# Shaping a minibinder for cyclic pyranopterin monophosphate synthase

The target is cyclic pyranopterin monophosphate synthase from Syntrophobacter fumaroxidans, an enzyme of molybdenum cofactor biosynthesis. The site spans a largely hydrophobic helix face, the edge of a strand and a neighboring loop.

Target sequence: MEGAMTEPGKEMTHLDARGRLRMVDVSGKERTAREARAEATVEVSPETLTRISEGTIAKGNVYEAARIAGIMAAKRTWELIPLCHPLQVTGVEIEFSADPARNEIRILSRVKTLDRTGVEMEALVAAAHAGLTIYDMCKAVDRGIVIRDIRLLYKSGGKSGTFERA

Starting minibinder, 65 residues: SEEEKFIRFQESLAQELLNLLIELGGIMPLKEIPMLALYKAAKEYDYVVYLDENGKPNVRPVDDQ

The predicted pose of the binder on its target:
């Protein structure tokens, strides 16, 4: 039974009760468990998808290299994204799903922290960089690779509550 | 809502960063690519990029003050 309700009384952190904008002071905030999940889609040729599944891409195991790159990117997002501050990433999971009928690889990222800020950018960057690694490893044999639909699927924790993409 | 707009801005930032790394990696200095991505995503979603009191980039809505 899935029946998540937005908690009554939750407000956007940068608006007061009269809708006026204010800056949020986080100095008094508690560290809480926070999670985000993101996706990216990689379009590949049928031949490329076959080579990935058979392990015949010259640069090595594509999914494993992409998983490692995505995990590293999540942990280093504060170095890559000017808006981000260092935070303690406590978990990163990257999954790949090949769809031969559509010649697509779906990338799913899941990032967790115990901190005062969320991990939305970390999840997005993880999915994006896993996709970039697939692109880089396969571009010699597939010049048409496209990475698209980098999207946030889910976030939880913090005052703003839960977001979930339908 | 403003929360959904900010999420779309974050998605755009990740996509722009990726696109620019593919297109301009090796041509433009790597430290400049994240800032270019930030300006492009902020413009698309009506955010203003500014430097906070520590000299770190941040964003706020265009209509804010």
């Amino acid at each position: 039974m899935e029946g998540a309700m937005t908690e009554p009384g939750k407000e956007m952190t940068h608006l007061d009760a009269r809708g006026r904008l204010r800056m949020v002071d986080v100095s008094g905030k508690e560290r809480t468990a926070r999670e985000a999940r993101a996706e990216a889609t990689v379009e590949v040729s049928p031949e490329t998808l076959t080579r990935i599944s058979e392990g015949t891409i010259a640069k090595g195991n594509v999914y494993e290299a992409a998983r490692i790159a995505g995990i590293m990117a999540a942990k280093r997002t504060w170095e890559l994204i000017p808006l981000c501050h260092p935070l303690q990433v406590t978990g990163v999971e990257i999954e790949f799903s090949a769809d031969p009928a559509r010649n697509e690889i779906r990338i799913l990222s899941r990032v967790k922290t115990l901190d005062r800020t969320g991990v939305e950018m970390e999840a997005l960057v993880a999915a994006a960089h896993a996709g970039l690694t697939i692109y880089d490893m396969c571009k010699a044999v597939d010049r048409g690779i496209v990475i698209r639909d980098i999207r946030l699927l889910y976030k939880s924790g913090g005052k703003s509550g839960t977001f979930e993409r339908a | 809502s403003e929360e959904e707009k900010f999420i779309r801005f974050q998605e755009s930032l990740a996509q722009e960063l990726l696109n620019l790394l593919i297109e301009l990696g090796g041509i433009m200095p790597l430290k400049e690519i994240p800032m270019l991505a930030l300006y492009k995503a902020a413009k698309e979603y009506d955010y203003v990029v500014y430097l906070d009191e520590n000299g770190k980039p941040n964003v706020r809505p265009v209509d804010d003050q």

The binder's first helix lies along target Met121, Leu124 and Leu132 and the stretch from Ile147 to Lys155. Its second helix and second strand meet the target loop around Pro82. All structures and changes in binding here come from computation, not measurement. Swaps are always in the binder, and each mutant is built on and compared with the baseline, the best design so far.

## The first helix and the second strand

What happens with I7W, Q10K and P57L, when binder Ile7 rests on target Leu152 and Phe163, Gln10 on target Met121, and Pro57 on target Pro82? The mutant is predicted to bind worse. It has no reliable placement on the target, so contacts cannot tell us which swap is responsible.

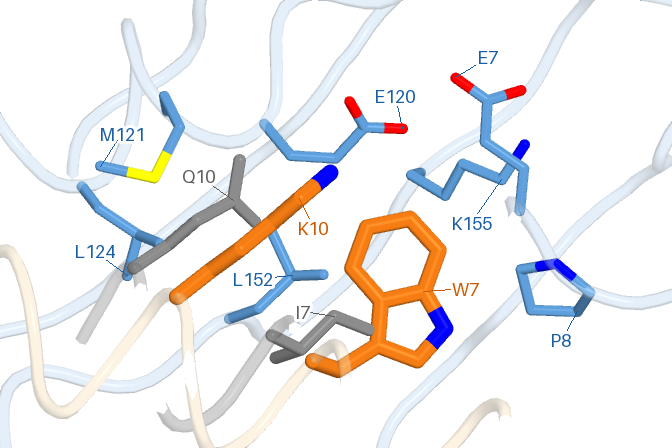
I7W and Q10K, with old side chains gray and new ones orange, near target residues in blue, including Met121, Leu124 and Leu152. Dashes in these pictures mark polar contacts in a single prediction; the discussion ignores those that don't recur across predictions.

Binder Glu3 forms a salt bridge with target Lys155. Binder Glu11 forms another with target Arg165, touches Leu124 and Arg151, and hydrogen-bonds to the Leu152 backbone. How do E3L and E11Y fare? The modelled interaction gets much weaker. The pose is uncertain, but removing both charge pairs is a plausible cause.

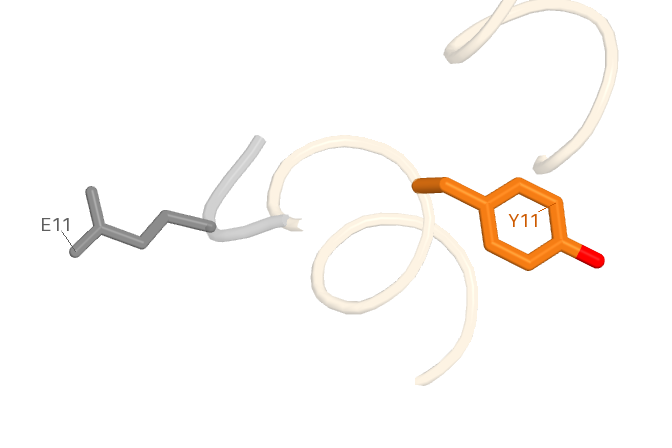
E11Y, with the old binder laid onto the new pose and no target residue close enough to draw.

What if E11Y comes with L18V and P57F instead, altering both the proline on target Pro82 and a leucine nestled among target Leu132, Ile147 and Ile150? This is expected to be a weaker binder. Tyr11 hydrogen-bonds to target Arg165 without pairing charges, Val18 meets target Ala128 and Ile147, and Phe57 only grazes the loop. The pose shifts and binder Glu3 and Ile7 lose their original partners, which may explain the decline.

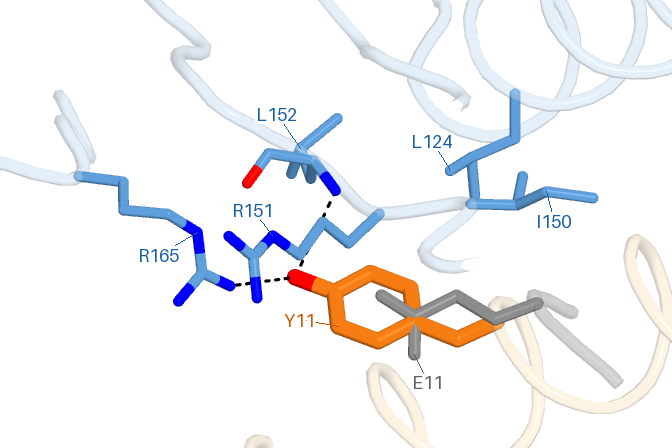
E11Y beside target Leu124, Ile150, Arg151, Leu152 and Arg165.

L18A shortens that leucine further. How does it do with F6Y, where the phenylalanine has no lasting contact, and N58D, where the asparagine just brushes target Leu83? The mutant is predicted to bind better and becomes the baseline. Ala18 touches target Leu132, while Tyr6 and Asp58 skim target Leu83. Binder Gln15 gains a hydrogen bond to the target Asp149 backbone, and binder Leu21 and Ile22 reach target Leu132 and Ile147, respectively. Alanine may let the helix settle closer, though no swap is tested alone.

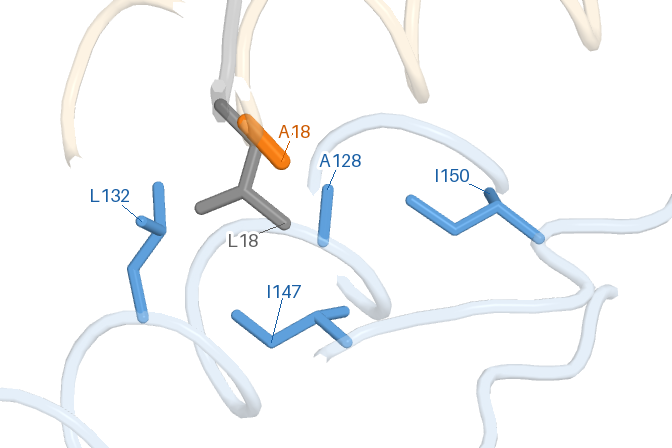
L18A among target Ala128, Leu132, Ile147 and Ile150.

## The hydrophobic patch and its surroundings

Binder Ala18 now sits on target Leu132, Pro57 remains on target Pro82, and binder Leu36 has no regular partner. What do A18V, L36K and P57V bring? The result is expected to be a much weaker binder. Val18 reaches target Ala128, Ile147 and Ile150, and Val57 keeps the proline's contact, but hydrogen bonds to the target's Asp149 and Pro82 backbones disappear. Lys36 might also unsettle the binder's own fold.

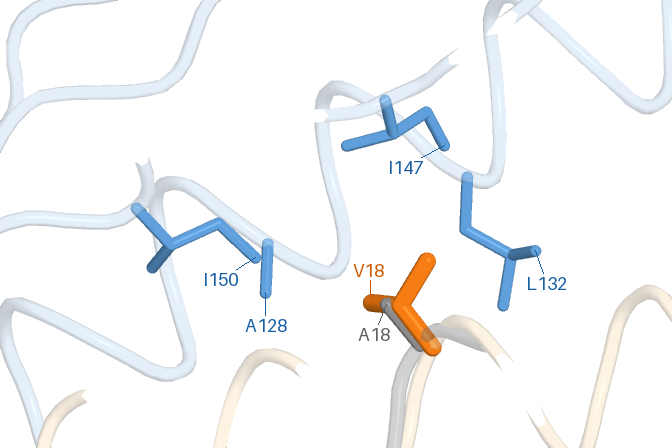
A18V facing target Ala128, Leu132, Ile147 and Ile150.

Does V62K matter, at a binder loop position with no stable hold on the target? Predicted binding is about the same, and the baseline stays. Lys62 finds no partner either, which probably explains the tolerance, although some contacts elsewhere rearrange.

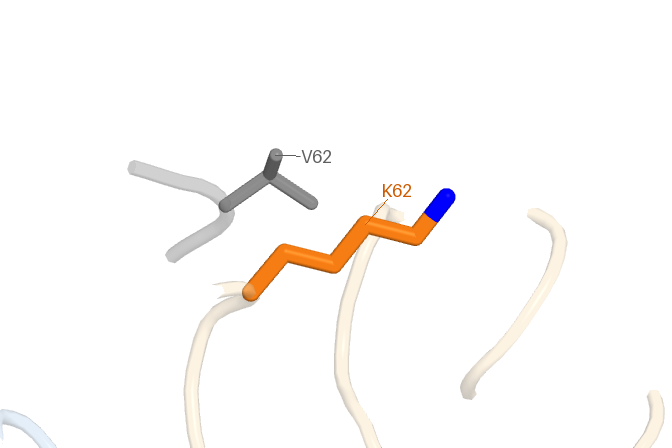
V62K, with no target residue near enough to show.

What does E11L do alone, putting leucine where glutamate engages target Leu124, Arg151, Leu152 and Arg165? The mutant is predicted to bind far worse, and no dependable pose emerges. A leucine side chain offers neither charge nor hydrogen bonds. Together with the tyrosine mutants, this suggests that the site favors the carboxylate.

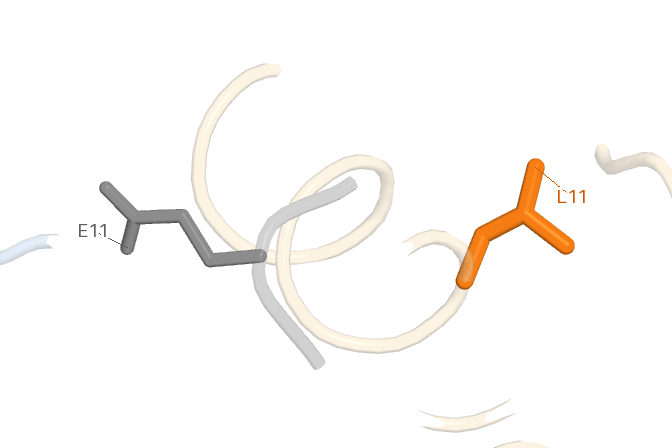
E11L, with the old binder overlaid on the new pose and no target residue within drawing range.

Binder Ile22 lies against target Leu132, Tyr135 and Ile147. What if I22M joins A18V and P57I, at the contacts with target Leu132 and Pro82? The modelled interaction hardly changes, so the baseline stands. Val18 gains target Ala128, Ile147 and Ile150, Met22 gives up target Leu132, and Ile57 stays on target Pro82. Added packing may offset the loss of hydrogen bonds to the target backbone at Asp149, Pro82 and Cys84.

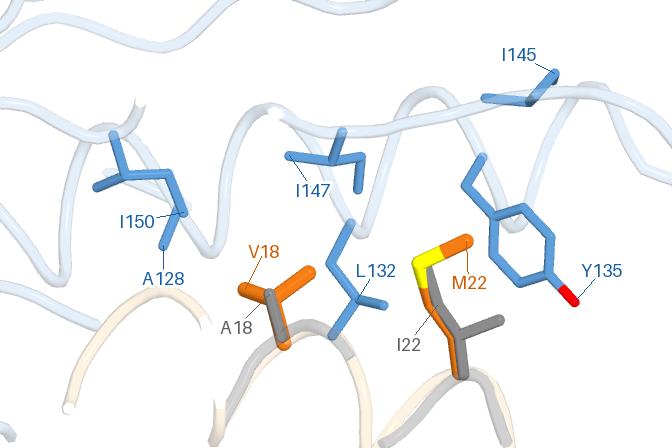
I22M and A18V near target Ala128, Leu132, Tyr135, Ile147 and Ile150.

## Both helices and the target loop

Pro34, in the binder's second helix, leans on target Leu80 and Pro82. What comes of P34V? The modelled interaction gets much stronger, making this the new baseline. Val34 keeps the same partners, while binder Leu30 reaches target Leu80 and binder Lys56 hydrogen-bonds to target His85. Proline restricts the backbone and lacks an amide hydrogen, so removing it may let the helix fit the loop better.

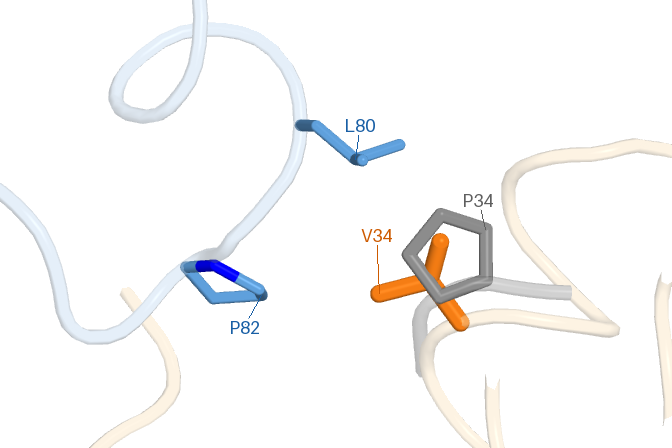
P34V against target Leu80 and Pro82.

How does I22L play out, moving a branch in the side chain that touches target Leu132, Tyr135 and Ile147? The mutant is predicted to bind worse. Leu22 keeps the first two partners but loses Ile147, and the hydrogen bond to target His85 also goes. Since the two side chains are similarly hydrophobic, shape is the likely difference.

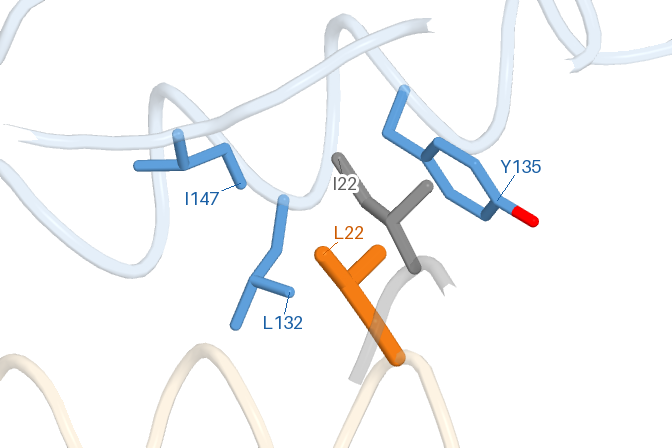
I22L beside target Leu132, Tyr135 and Ile147.

With binder Leu21 on target Leu132 and Val34 on target Leu80 and Pro82, what follows from L21W and V34N? A weaker binder is expected. Trp21 adds target His129, while Asn34 trades its packing for a hydrogen bond to the target Leu80 backbone, and binder Leu30 loses its contact there. Either the bulky ring or a polar amide on a hydrophobic surface could be the cost.

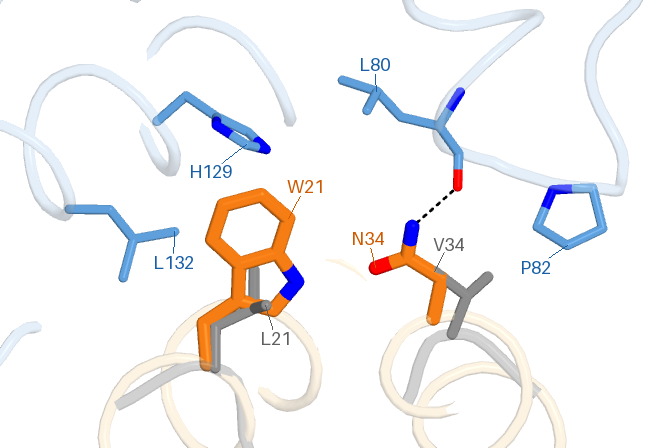
L21W and V34N with target Leu80, Pro82, His129 and Leu132.

Binder Ile7 contacts target Leu152 and Phe163, while binder Pro57 and Asp58 rest on target Pro82 and Leu83. Where do I7Y, P57V and D58Y lead? The modelled interaction gets weaker. Tyr7 adds target Lys155 and Val57 holds its place, but Tyr58 scarcely reaches target Leu83, and binder Lys56 lets go of target Pro82. A looser fit at the loop may contribute, though the swaps cannot be separated.

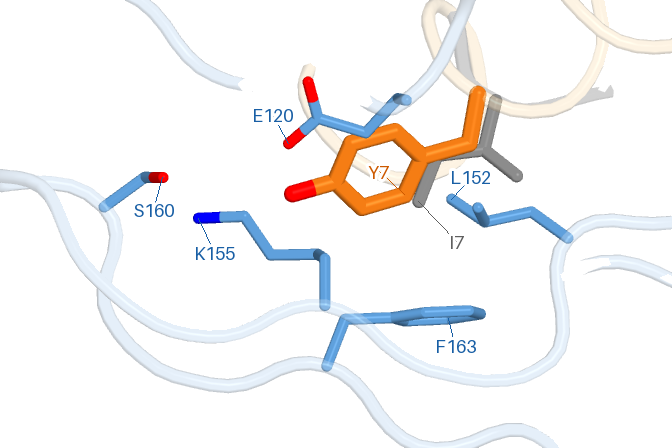
I7Y near target Glu120, Leu152, Lys155, Ser160 and Phe163.

What about Q10F and K56Y, where the glutamine touches target Met121 and the lysine hydrogen-bonds to target His85 and the Pro82 and Cys84 backbones? This mutant is predicted to bind much worse. Phe10 meets target His14 and Met121, Tyr56 has no lasting contact, and binder Ala14, Leu38 and Asp58 lose their packing. One or both rings may push the surfaces out of alignment.

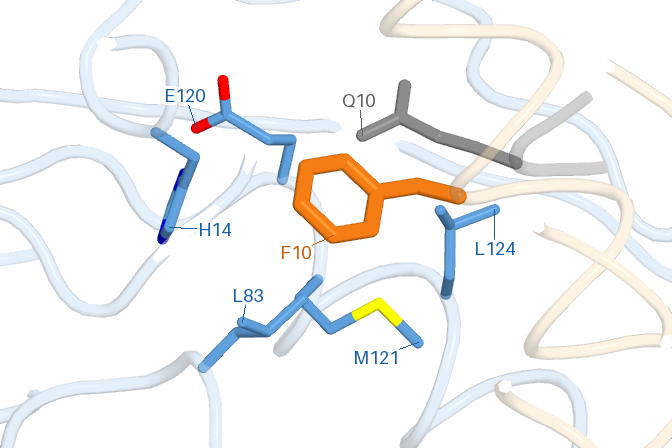
Q10F among target His14, Leu83, Glu120, Met121 and Leu124.

## Across the helix face and along the loop

In this baseline, binder Ala18 only grazes target Leu132 and Ile150, and Pro57 still sits on target Pro82. How do A18V and P57V behave without L36K? Predicted binding is essentially unchanged, and the swaps are not kept. Val18 meets target Ala128 and Ile147, perhaps balancing a lost hydrogen bond to target Asp149, and Val57 keeps the proline's partner. This points to L36K in the earlier large drop, although the baselines differ.

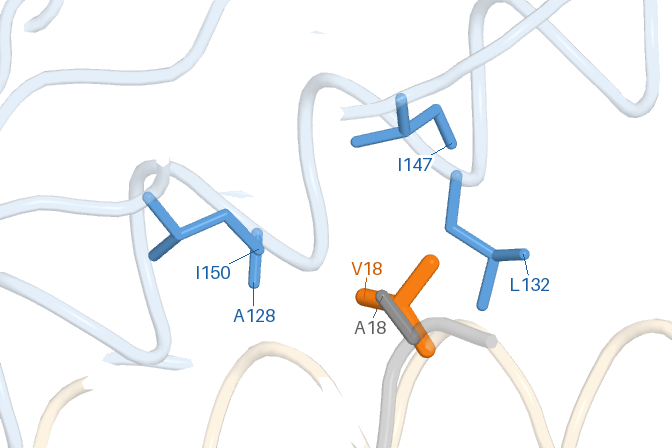
A18V next to target Ala128, Leu132, Ile147 and Ile150.

What does K56Q do by itself, replacing the lysine that bonds to target Pro82, Cys84 and His85? The mutant is expected to bind about as well, and the baseline keeps its lysine. Gln56 makes no persistent contact, so those bonds apparently add little net benefit, perhaps because water serves equally well. Their loss alone is therefore unlikely to explain the outcome of Q10F with K56Y.

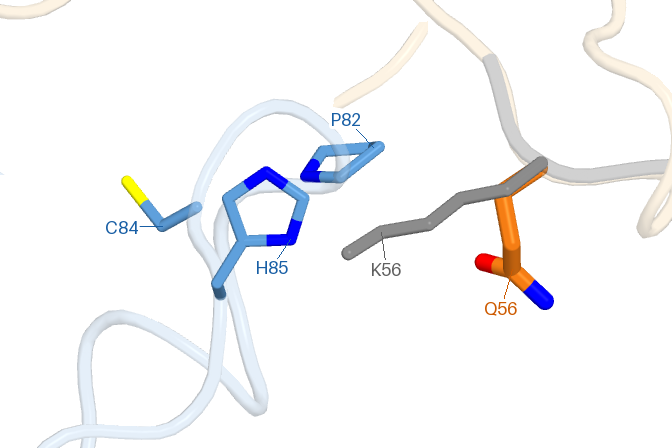
K56Q by target Pro82, Cys84 and His85.

How do I7M and V34G compare with isoleucine on target Leu152 and Phe163 and valine on target Leu80 and Pro82? The modelled interaction stays about level, leaving the baseline in place. Met7 keeps the same partners. Gly34 makes only glancing contact, but binder Met35 and Leu38 settle onto target Pro82. This fits the idea that losing proline matters more than gaining valine, though Met7 could be masking a cost.

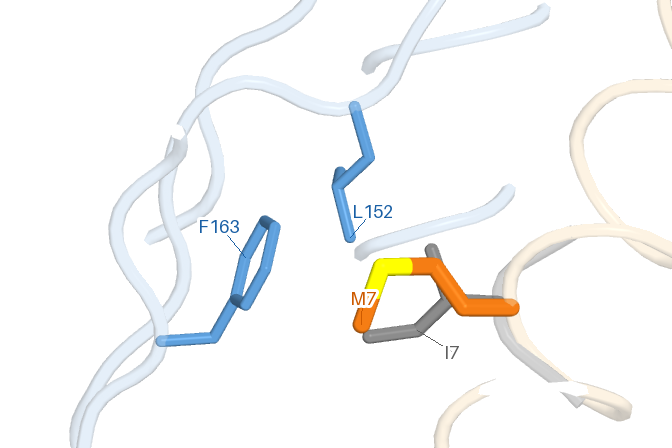
I7M against target Leu152 and Phe163.

And what if V34R replaces that valine on target Leu80 and Pro82, along with V62K at the contact-free loop position? The mutant is predicted to bind slightly better and becomes the baseline. Arg34 keeps both partners and hydrogen-bonds to the target Glu79 backbone, while Lys62 remains free. Since V62K alone makes little difference on an earlier baseline, arginine is the likelier contributor, with a stem that packs and a tip that bonds.

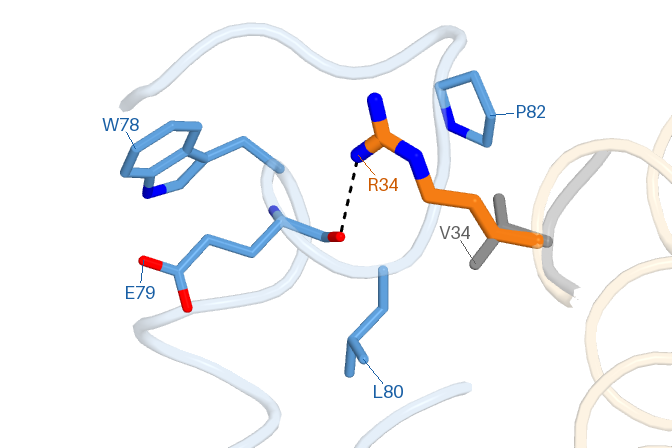
V34R, with the old binder laid onto the new pose, near target Trp78, Glu79, Leu80 and Pro82.

## The whole interface

This last mutant is the best design overall and is expected to be a much stronger binder than the starting one. It carries F6Y, L18A, P34R, N58D and V62K.

Final sequence: SEEEKYIRFQESLAQELANLLIELGGIMPLKEIRMLALYKAAKEYDYVVYLDENGKPDVRPKDDQ

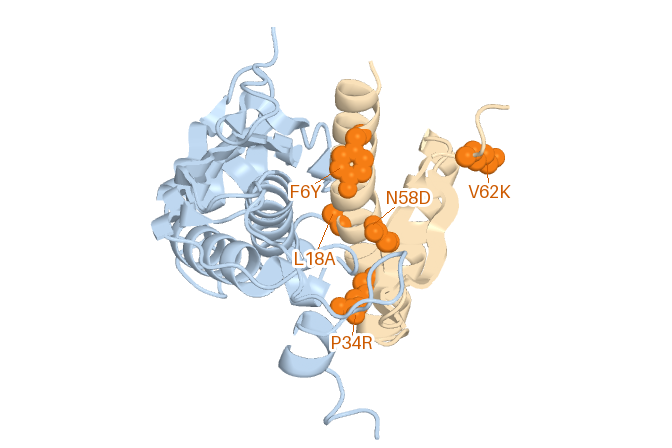
The final complex, with the target pale blue, the binder pale orange and the side chains that differ from the start as orange spheres.

Along the binder's first helix, the predictions favor glutamate at position 11, paired with target Arg165 and the Leu152 backbone. Around it, the best design keeps Glu3 by target Lys155, Gln10 on target Met121 and Gln15 bonded to the target strand. Position 7 appears to suit isoleucine or methionine against target Leu152 and Phe163. Near target Leu132, the favored combination is a small residue at 18 (alanine, with valine tolerated), leucine at 21 and isoleucine at 22.

At the target loop, the largest predicted gain comes from replacing binder Pro34, with valine or arginine the favored choices against target Leu80 and Pro82. Binder Phe9, Leu30, Met35, Leu38, Pro57 and Val59 supply the surrounding hydrophobic contacts, while position 56 accepts glutamine and 62 accepts valine or lysine.

The predictions argue against removing the charge at 11 or putting leucine at 22. With less certainty, because these swaps come only in combinations, they also disfavor lysine at 10 or 36, asparagine at 34, and aromatic rings at 7, 10, 21 and 56 to 58.